# Refining a minibinder against a cupin domain protein

The target is a cupin type-2 domain-containing protein from Gammaproteobacteria.

Target sequence: MRTVHVIEAGRTPAPVKVVGETITILAGGDLTKPFEVHIQEGVQGGGPPLHFHPWDEAFYVIDGQVEVTVAGQSTTVSPGGYVHIPAGSIHAYKNISPTAKMIGVVSDPRGGQFFAALDQLKVPEDLPRILEISEGFGVTFLLPKSPGHA

Starting binder: SLNRPVQVQFPPVKGLDGKEIQVSLVVMPDGEPKYAVSRRDWNKLTDEQKADIDRKADRIEEILRSR

Predicted complex (target, then binder):
């Protein structure tokens, strides 16, 4: 099933739009098991809130700065920096520079399939659909707690 | 206030399907509480189990607020 996979400069696939982030899936699905590779680009404030999923995720920052929260700790990652997030880890990241660009790698073809399934969906208009799709891929965004402490 | 999210794991509970379900409370830097658990797993808990988790979370939030 798997063959050599080469993408020349200037011939990358058309990107998908994932809640304001532009994601170009370079290697995904059955082509590249055991992992998927993508380029992610966005603007200040972009990035997912706290969530977890059943695959490892890693990224390498090419440009800009990204604030990453993993296991209750936050750090700023600059160009040349690398983050590895083990499967099941609660994490978030947010672009804190005007623009940011990184290479992402995940240990499951579902990562890229998830991004493609979210293509063109928008917050807040499509939030219920985004959450439904997310659950179907095993991506869990943290649930709001009811306000029982007032 | 908090400099980063605070995460507290509760003891696992057995859901309606007999599987153990892990819920964690995450308190954000702005004080907003959230649960780390899937909607599907949360819905497998009984109302009593949900209420017990909420009570534990309320107590933790009170402790954090008093600091």
């Amino acid at each position: 099933m798997r063959t050599v996979h080469v993408i020349e400069a200037g011939r990358t696939p058309a990107p998908v739009k994932v809640v304001g982030e532009t994601i170009t899936i370079l290697a995904g699905g059955d082509l590249t098991k055991p992992f998927e590779v993508h380029i992610q680009e966005g603007v200040q404030g972009g990035g997912p809130p706290l969530h977890f999923h059943p695959w490892d995720e890693a990224f390498y920052v090419i440009d800009g700065q990204v604030e990453v929260t993993v296991a209750g700790q936050s750090t700023t990652v600059s160009p040349g920096g690398y983050v590895h997030i083990p499967a099941g880890s609660i994490h978030a990241y947010k672009n804190i520079s005007p623009t940011a660009k990184m290479i992402g790698v995940v240990s499951d073809p579902r990562g890229g399939q998830f991004f493609a399934a979210l293509d063109q969906l928008k917050v807040p208009e499509d939030l219920p659909r985004i959450l439904e799709i997310s659950e179907g891929f095993g991506v869990t965004f943290l649930l709001p707690k009811s306000p029982g402490h007032a | 206030s908090l400099n980063r999210p605070v995460q507290v794991q509760f003891p696992p509970v057995k859901g309606l399907d007999g599987k153990e379900i892990q819920v964690s409370l995450v308190v954000m830097p702005d004080g907003e509480p959230k649960y780390a658990v899937s909607r599907r797993d949360w819905n497998k808990l009984t109302d009593e189990q949900k209420a017990d988790i909420d009570r534990k979370a309320d107590r933790i939030e009170e402790i954090l607020r008093s600091r």

Every structure and binding outcome here comes from computational prediction, not measurement.

## 1. A57L

Binder A57, in helix 2, rests against target K145. With leucine in its place, the binder is predicted to bind much less readily. The variant cannot be placed reliably on the target, so its contacts are unknown, but the larger side chain may crowd the lysine. The starting design remains the current lead.

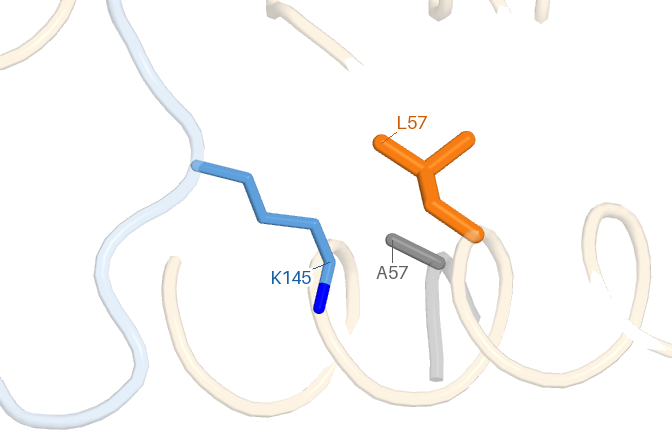
A57L beside target K145, with the old side chain gray, the new one orange and the target blue. Each close-up shows one of several predicted models, with close polar atoms joined by dashes; the text follows the consensus of the predictions, so the two can differ.

## 2. P33L, R39E and E61L

Binder P33, in strand 4, shares a backbone hydrogen bond with target K145, to which E61 in helix 2 forms a salt bridge. Binder R39, in helix 1, touches target L143. Engineered into the current lead, these substitutions loosen predicted binding and are dropped. No dependable complex emerges, and the loss cannot be assigned to any one change.

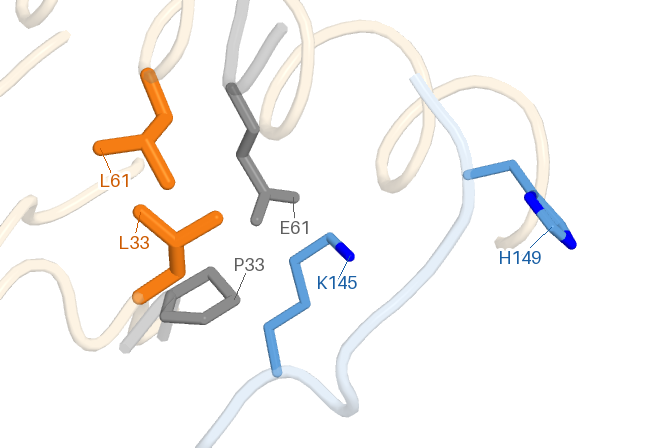
P33L and E61L with target K145 and H149.

## 3. R40K

Binder R40, in helix 1, meets target E135 through packing, a salt bridge and a backbone hydrogen bond. The expected effect of R40K is that binding gets neither stronger nor weaker. The lysine only grazes the glutamate, suggesting that arginine's close pairing is dispensable. The current lead keeps R40.

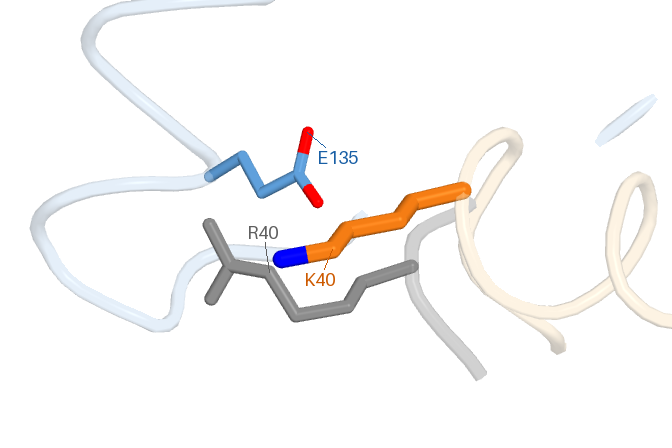
R40K beside target E135.

## 4. L25V, R40K and R65K

Binder L25, in strand 3, brushes target K145; R40 pairs with target E135; and R65, in helix 2, has no lasting contact. Following these substitutions, predicted binding is essentially unaltered, and the current lead stands.

Binder K40 touches target E135, while V25 and K65 make no stable contact. Binder E61 also loses its salt bridge to target K145, apparently at little cost.

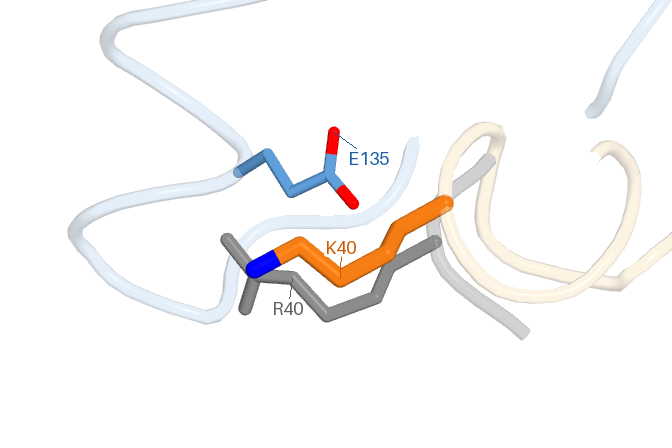
R40K, within the combined variant, beside target E135.

## 5. S38T and R67Q

Binder S38, in the loop after strand 4, lightly touches target T140 and L143, while the terminal R67 has no regular partner. Introducing S38T and R67Q is predicted to lower binding, so neither is adopted. Threonine adds a methyl group and glutamine removes a charge, but the complex is too uncertain to explain the decline.

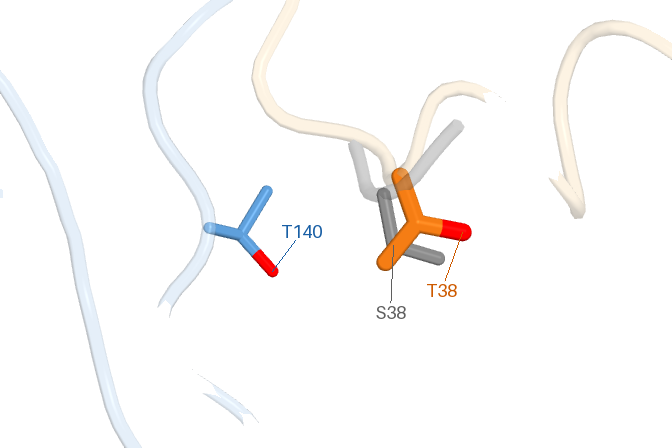
S38T near target T140.

## 6. S38D

The same binder serine, at the fringe of target T140 and L143, becomes a negatively charged aspartate. The binder is now expected to bind less readily, and S38 stays. No reliable arrangement is found, though repulsion from nearby target E135 is one possible cause.

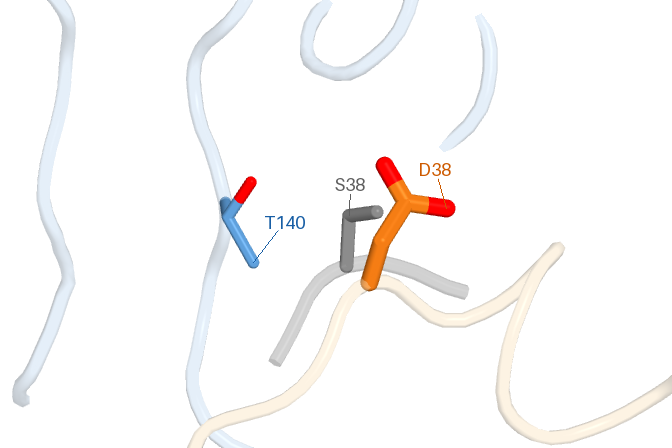
S38D near target T140.

## 7. K34Y

Binder K34, in strand 4, lies against target L142. Built into the current lead, K34Y greatly tightens predicted binding, and the variant takes over as lead.

The tyrosine contacts target L50, L142, L143 and P144. Its broad ring probably covers this nonpolar patch better than a flexible, charged lysine can. Elsewhere, binder P5 gains contact with target A71 and binder P29 with target G72, while binder A36 leaves target L142.

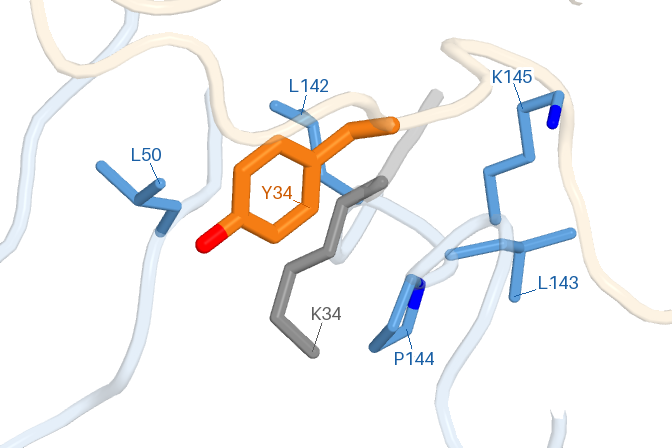
K34Y among target L50, L142, L143, P144 and K145.

## 8. R40L, D54Y and E61Y

Binder R40 and E61 form salt bridges with target E135 and K145 respectively, and binder D54, in helix 2, just reaches that lysine. The predicted effect of replacing all three is much weaker binding, so the variant is discarded.

Binder L40 now touches target L131 and E132, and binder Y54 touches target H149, but Y61 finds no consistent partner. The new packing may fail to repay the combined loss of polar interactions, or the rings may fit poorly.

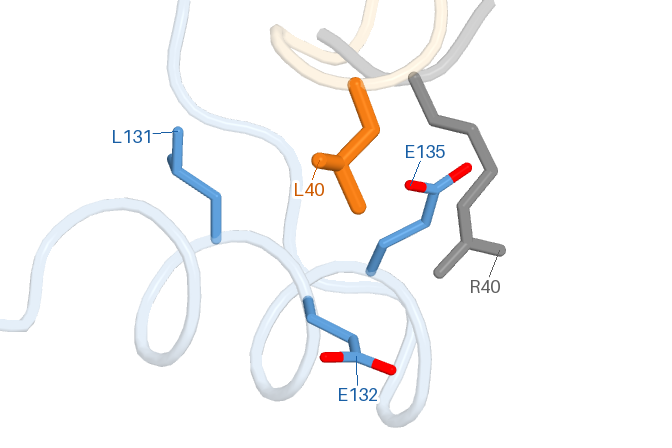
R40L with target L131, E132 and E135.

## 9. Y34G

Binder Y34 covers target L50, L142, L143 and P144. Following its substitution with glycine, computed binding is sharply reduced. Glycine merely skims target L143 and K145, and the binder's P5 and P29 lose the contacts gained with the tyrosine. Some packing appears elsewhere, but this single change supports the ring as an anchor. Glycine may also make the strand too flexible. Y34 stays.

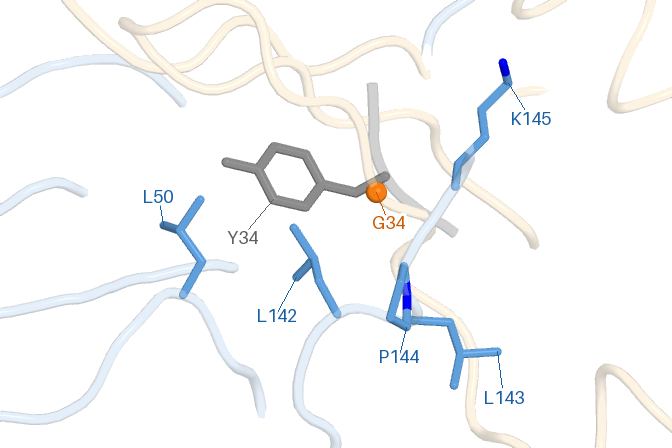
Y34G among target L50, L142, L143, P144 and K145.

## 10. D54E

Binder D54 makes only glancing contact with target K145. Introducing the longer glutamate is predicted to leave binding about as it was. E54 does form a salt bridge with the lysine, but binder D58 and E61 already offer it negative charge, so another acid may add little. The current lead is unchanged.

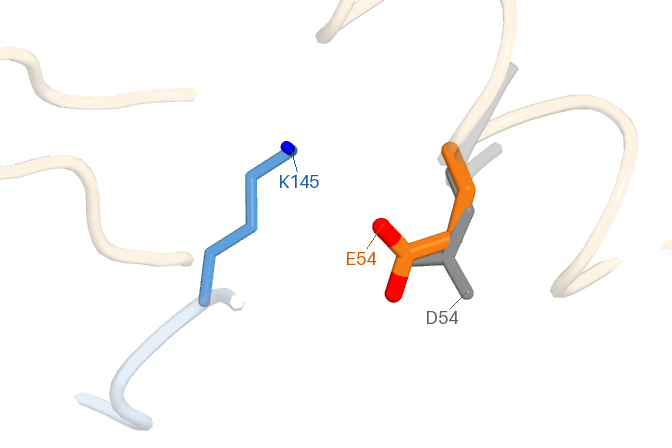
D54E beside target K145.

## 11. P33Y, Y35M and S38H

In strand 4, binder P33 and Y35 pair backbone to backbone with target K145 and L143 respectively. Binder S38 now rests on target E135. Carrying these substitutions, the binder is predicted to bind far less readily, and they are set aside. There is no trustworthy complex to inspect. Disturbed strand pairing is plausible, although the bulky histidine could also contribute.

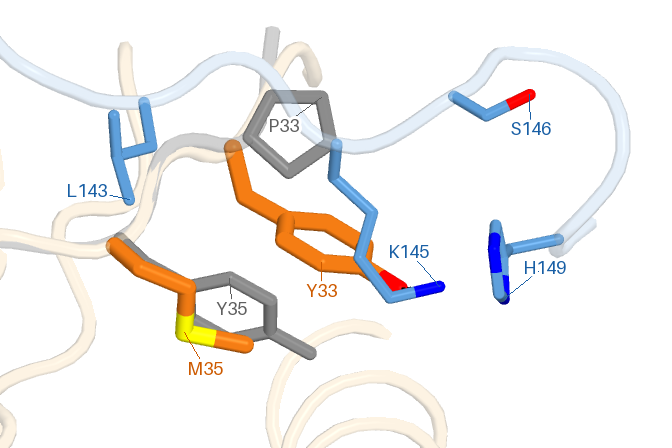
P33Y and Y35M with target L143, K145, S146 and H149.

## 12. P5Q and M28Q

Binder P5, in a loop, touches target A71 and G72, while binder M28, in strand 3, touches target L50. Engineered into the current lead, the glutamines greatly tighten modelled binding, and both are carried forward.

Q5 still meets target A71, and Q28 still meets target L50. Farther away, binder Y35 gains packing with target L143, and binder R39 gains hydrogen bonds to the backbone of target F141 and L142, while R40 loses its salt bridge. The binder may be seating itself better along this target segment, though neither substitution can be credited alone.

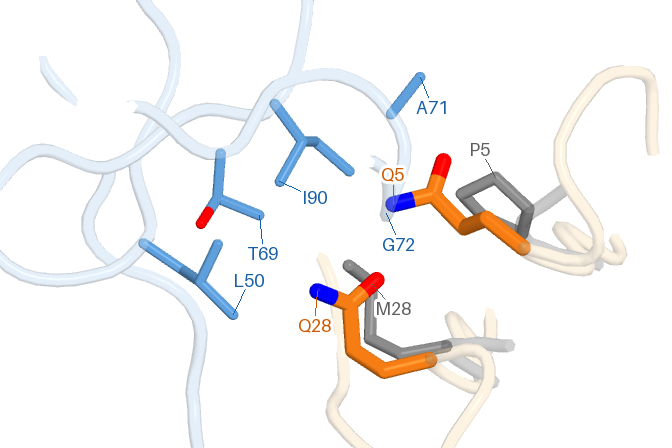
P5Q and M28Q with target L50, T69, A71, G72 and I90.

## 13. Q7D, P33W and Y34K

Binder Q7, in strand 1, grazes target I90; P33 bonds to the backbone of target K145; and Y34 covers the patch around target L142. The expected effect of these substitutions is far weaker binding, and the current lead stands.

D7 has no lasting contact, W33 loses the backbone bond, and binder Y35 loses its packing. K34 reaches the same residues as tyrosine did, a reminder that touching a patch need not mean suiting it. The damage probably centres on strand 4.

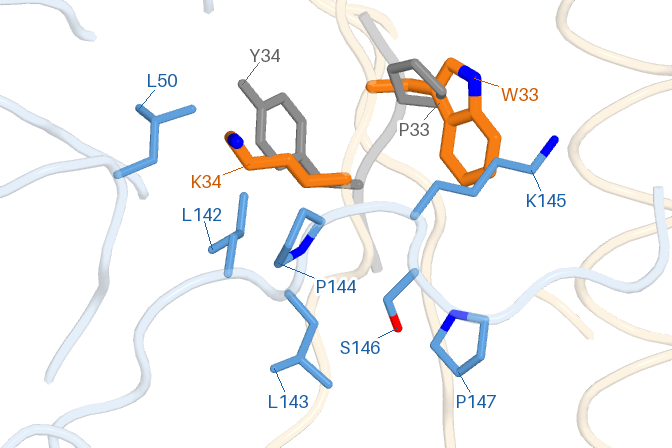
Y34K and P33W with target L50 and the stretch from L142 to P147.

## 14. Q28H and R39W

Binder Q28 touches target L50. Binder R39 lies against target L131 and L143 and hydrogen-bonds to target E135, F141 and L142. Following these substitutions, predicted binding is greatly reduced, and neither is kept. The binder's placement becomes uncertain. Tryptophan probably cannot reproduce arginine's reach and hydrogen bonding, but its effect is not separated from the histidine's.

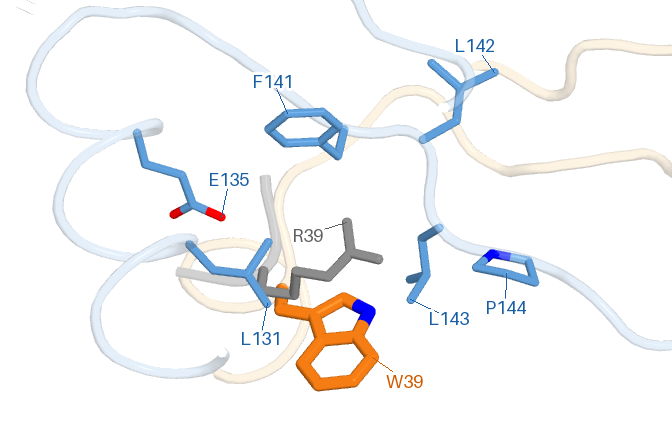
R39W, overlaid on the earlier design's pose, with target L131, E135 and F141 to P144.

## 15. Q5E, E61L and S66A

Binder Q5 touches target A71, E61 pairs with target K145, and S66, in helix 2, has no stable contact. Introducing these substitutions is expected to leave binding intact, and the current lead is retained. E5 and L61 still pack against the same partners, which may be enough despite the loss of the salt bridge and of binder N3's hydrogen bond to target Q73.

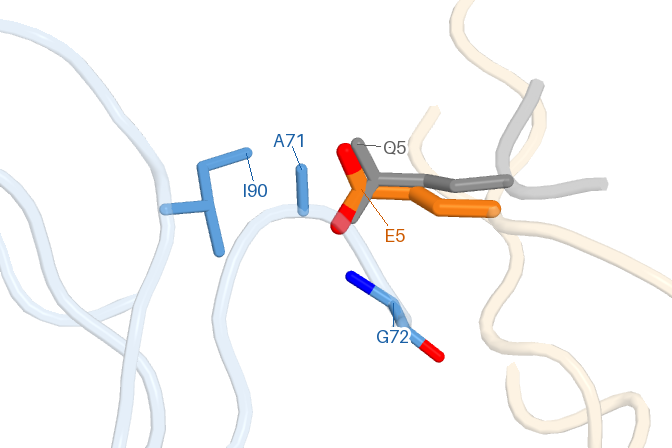
Q5E with target A71, G72 and I90.

## 16. A36K and R39Q

Binder A36, in strand 4, brushes target F52, while R39 combines packing with bonds to the target backbone. With both replaced, the binder is predicted to bind much less readily, so the variant is dropped.

Q39 keeps its packing against target L131 and L143 but loses the hydrogen bonds, hinting that packing alone is insufficient. However, K36 now presses on target F52, and binder V26, Q28 and Y35 lose contacts, so the lysine may share responsibility.

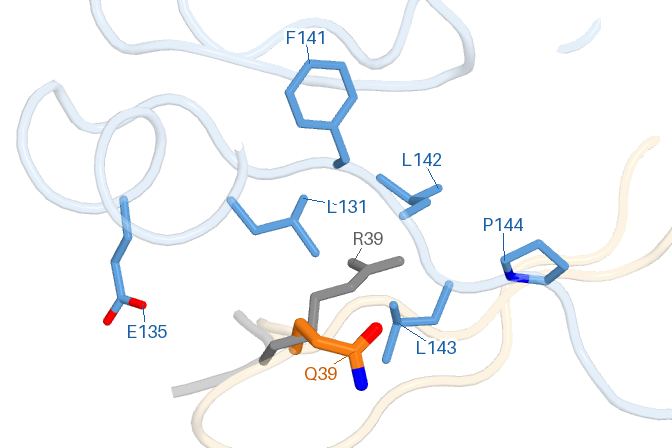
R39Q with target L131, E135 and F141 to P144.

## 17. Q7E, S38T and R67Q

Binder Q7 skims target I90, S38 rests on target E135, and R67 has no regular partner. Placed in the current lead, these substitutions tighten predicted binding, and all are carried forward.

Their own contacts hardly change, while binder Q5 gains target I90 and binder R40 stops packing against target E135. These shifts do not clearly explain the gain. S38T and R67Q were unfavorable together in variant 5, so either Q7E or the intervening substitutions probably make the difference.

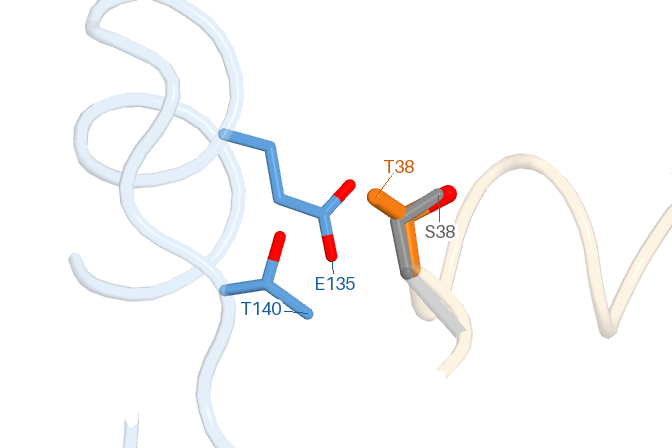
S38T with target E135 and T140.

## 18. E61L

Binder E61 now touches target K145 and P147, forms a salt bridge with the lysine and bonds to the backbone of target G148. The computed effect of E61L is that binding stays about the same. Leucine retains only the packing against target K145, suggesting that the polar interactions bring little net benefit, perhaps because water competes for them. The current lead keeps E61.

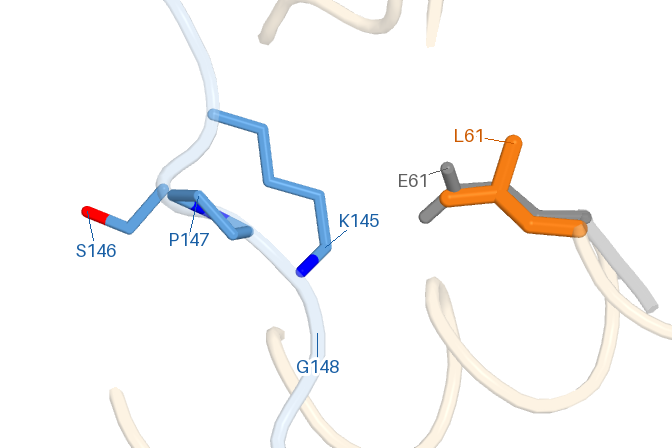
E61L with target K145, S146, P147 and G148.

## 19. V26W, Y34L and R39L

Binder V26, in strand 3, contacts target I90 and L142, while Y34 covers the nonpolar patch and R39 bonds to the target backbone. Following these substitutions, predicted binding falls steeply, and the variant is rejected. No convincing complex forms. Tryptophan may be too large, and the leucines supply neither a ring nor side-chain hydrogen bonds, but these effects cannot be separated.

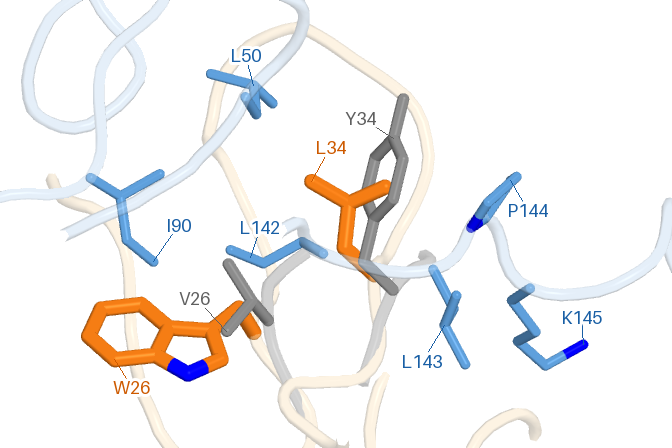
Y34L and V26W with target L50, I90 and L142 to K145.

## The resulting design

Variant 17 is the best overall, with far stronger predicted binding than the start and a confidently modelled interface. It carries P5Q, Q7E, M28Q, K34Y, S38T and R67Q.

Final binder: SLNRQVEVQFPPVKGLDGKEIQVSLVVQPDGEPYYAVTRRDWNKLTDEQKADIDRKADRIEEILRSQ

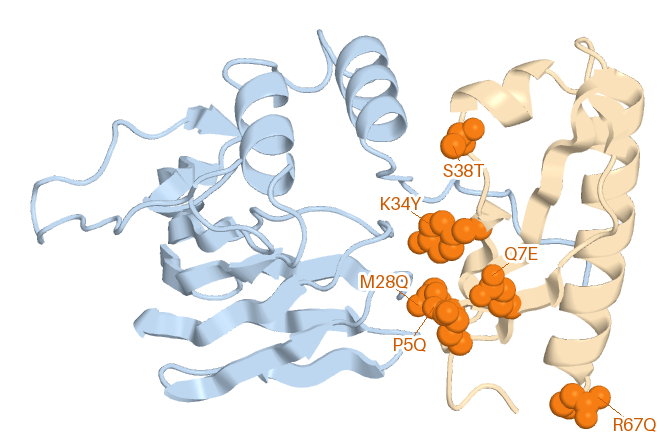
The final complex, with the target pale blue, the binder pale orange and side chains that differ from the start as orange spheres.

## What this target wants from a binder

The predictions favor a strand that pairs with the backbone of target L143 and K145, as binder Y35 and P33 do. Between them, position 34 has the clearest preference: tyrosine, spread over target L50 and L142 to P144, far outperforms lysine or glycine.

Arginine appears best at binder position 39, where it joins nonpolar packing with hydrogen bonds to the target backbone, although it was only replaced alongside other changes. Glutamines at binder positions 5 and 28 are favored as a pair, and the compact V26 supplies packing against target I90 and L142.

Individual salt bridges seem less important: binder position 40 tolerates lysine, position 61 tolerates leucine, and a new bridge from position 54 brings no predicted gain. The predictions argue against leucine's bulk at position 57, aspartate at 38, and combinations that disturb the paired strand or remove several charged contacts at once.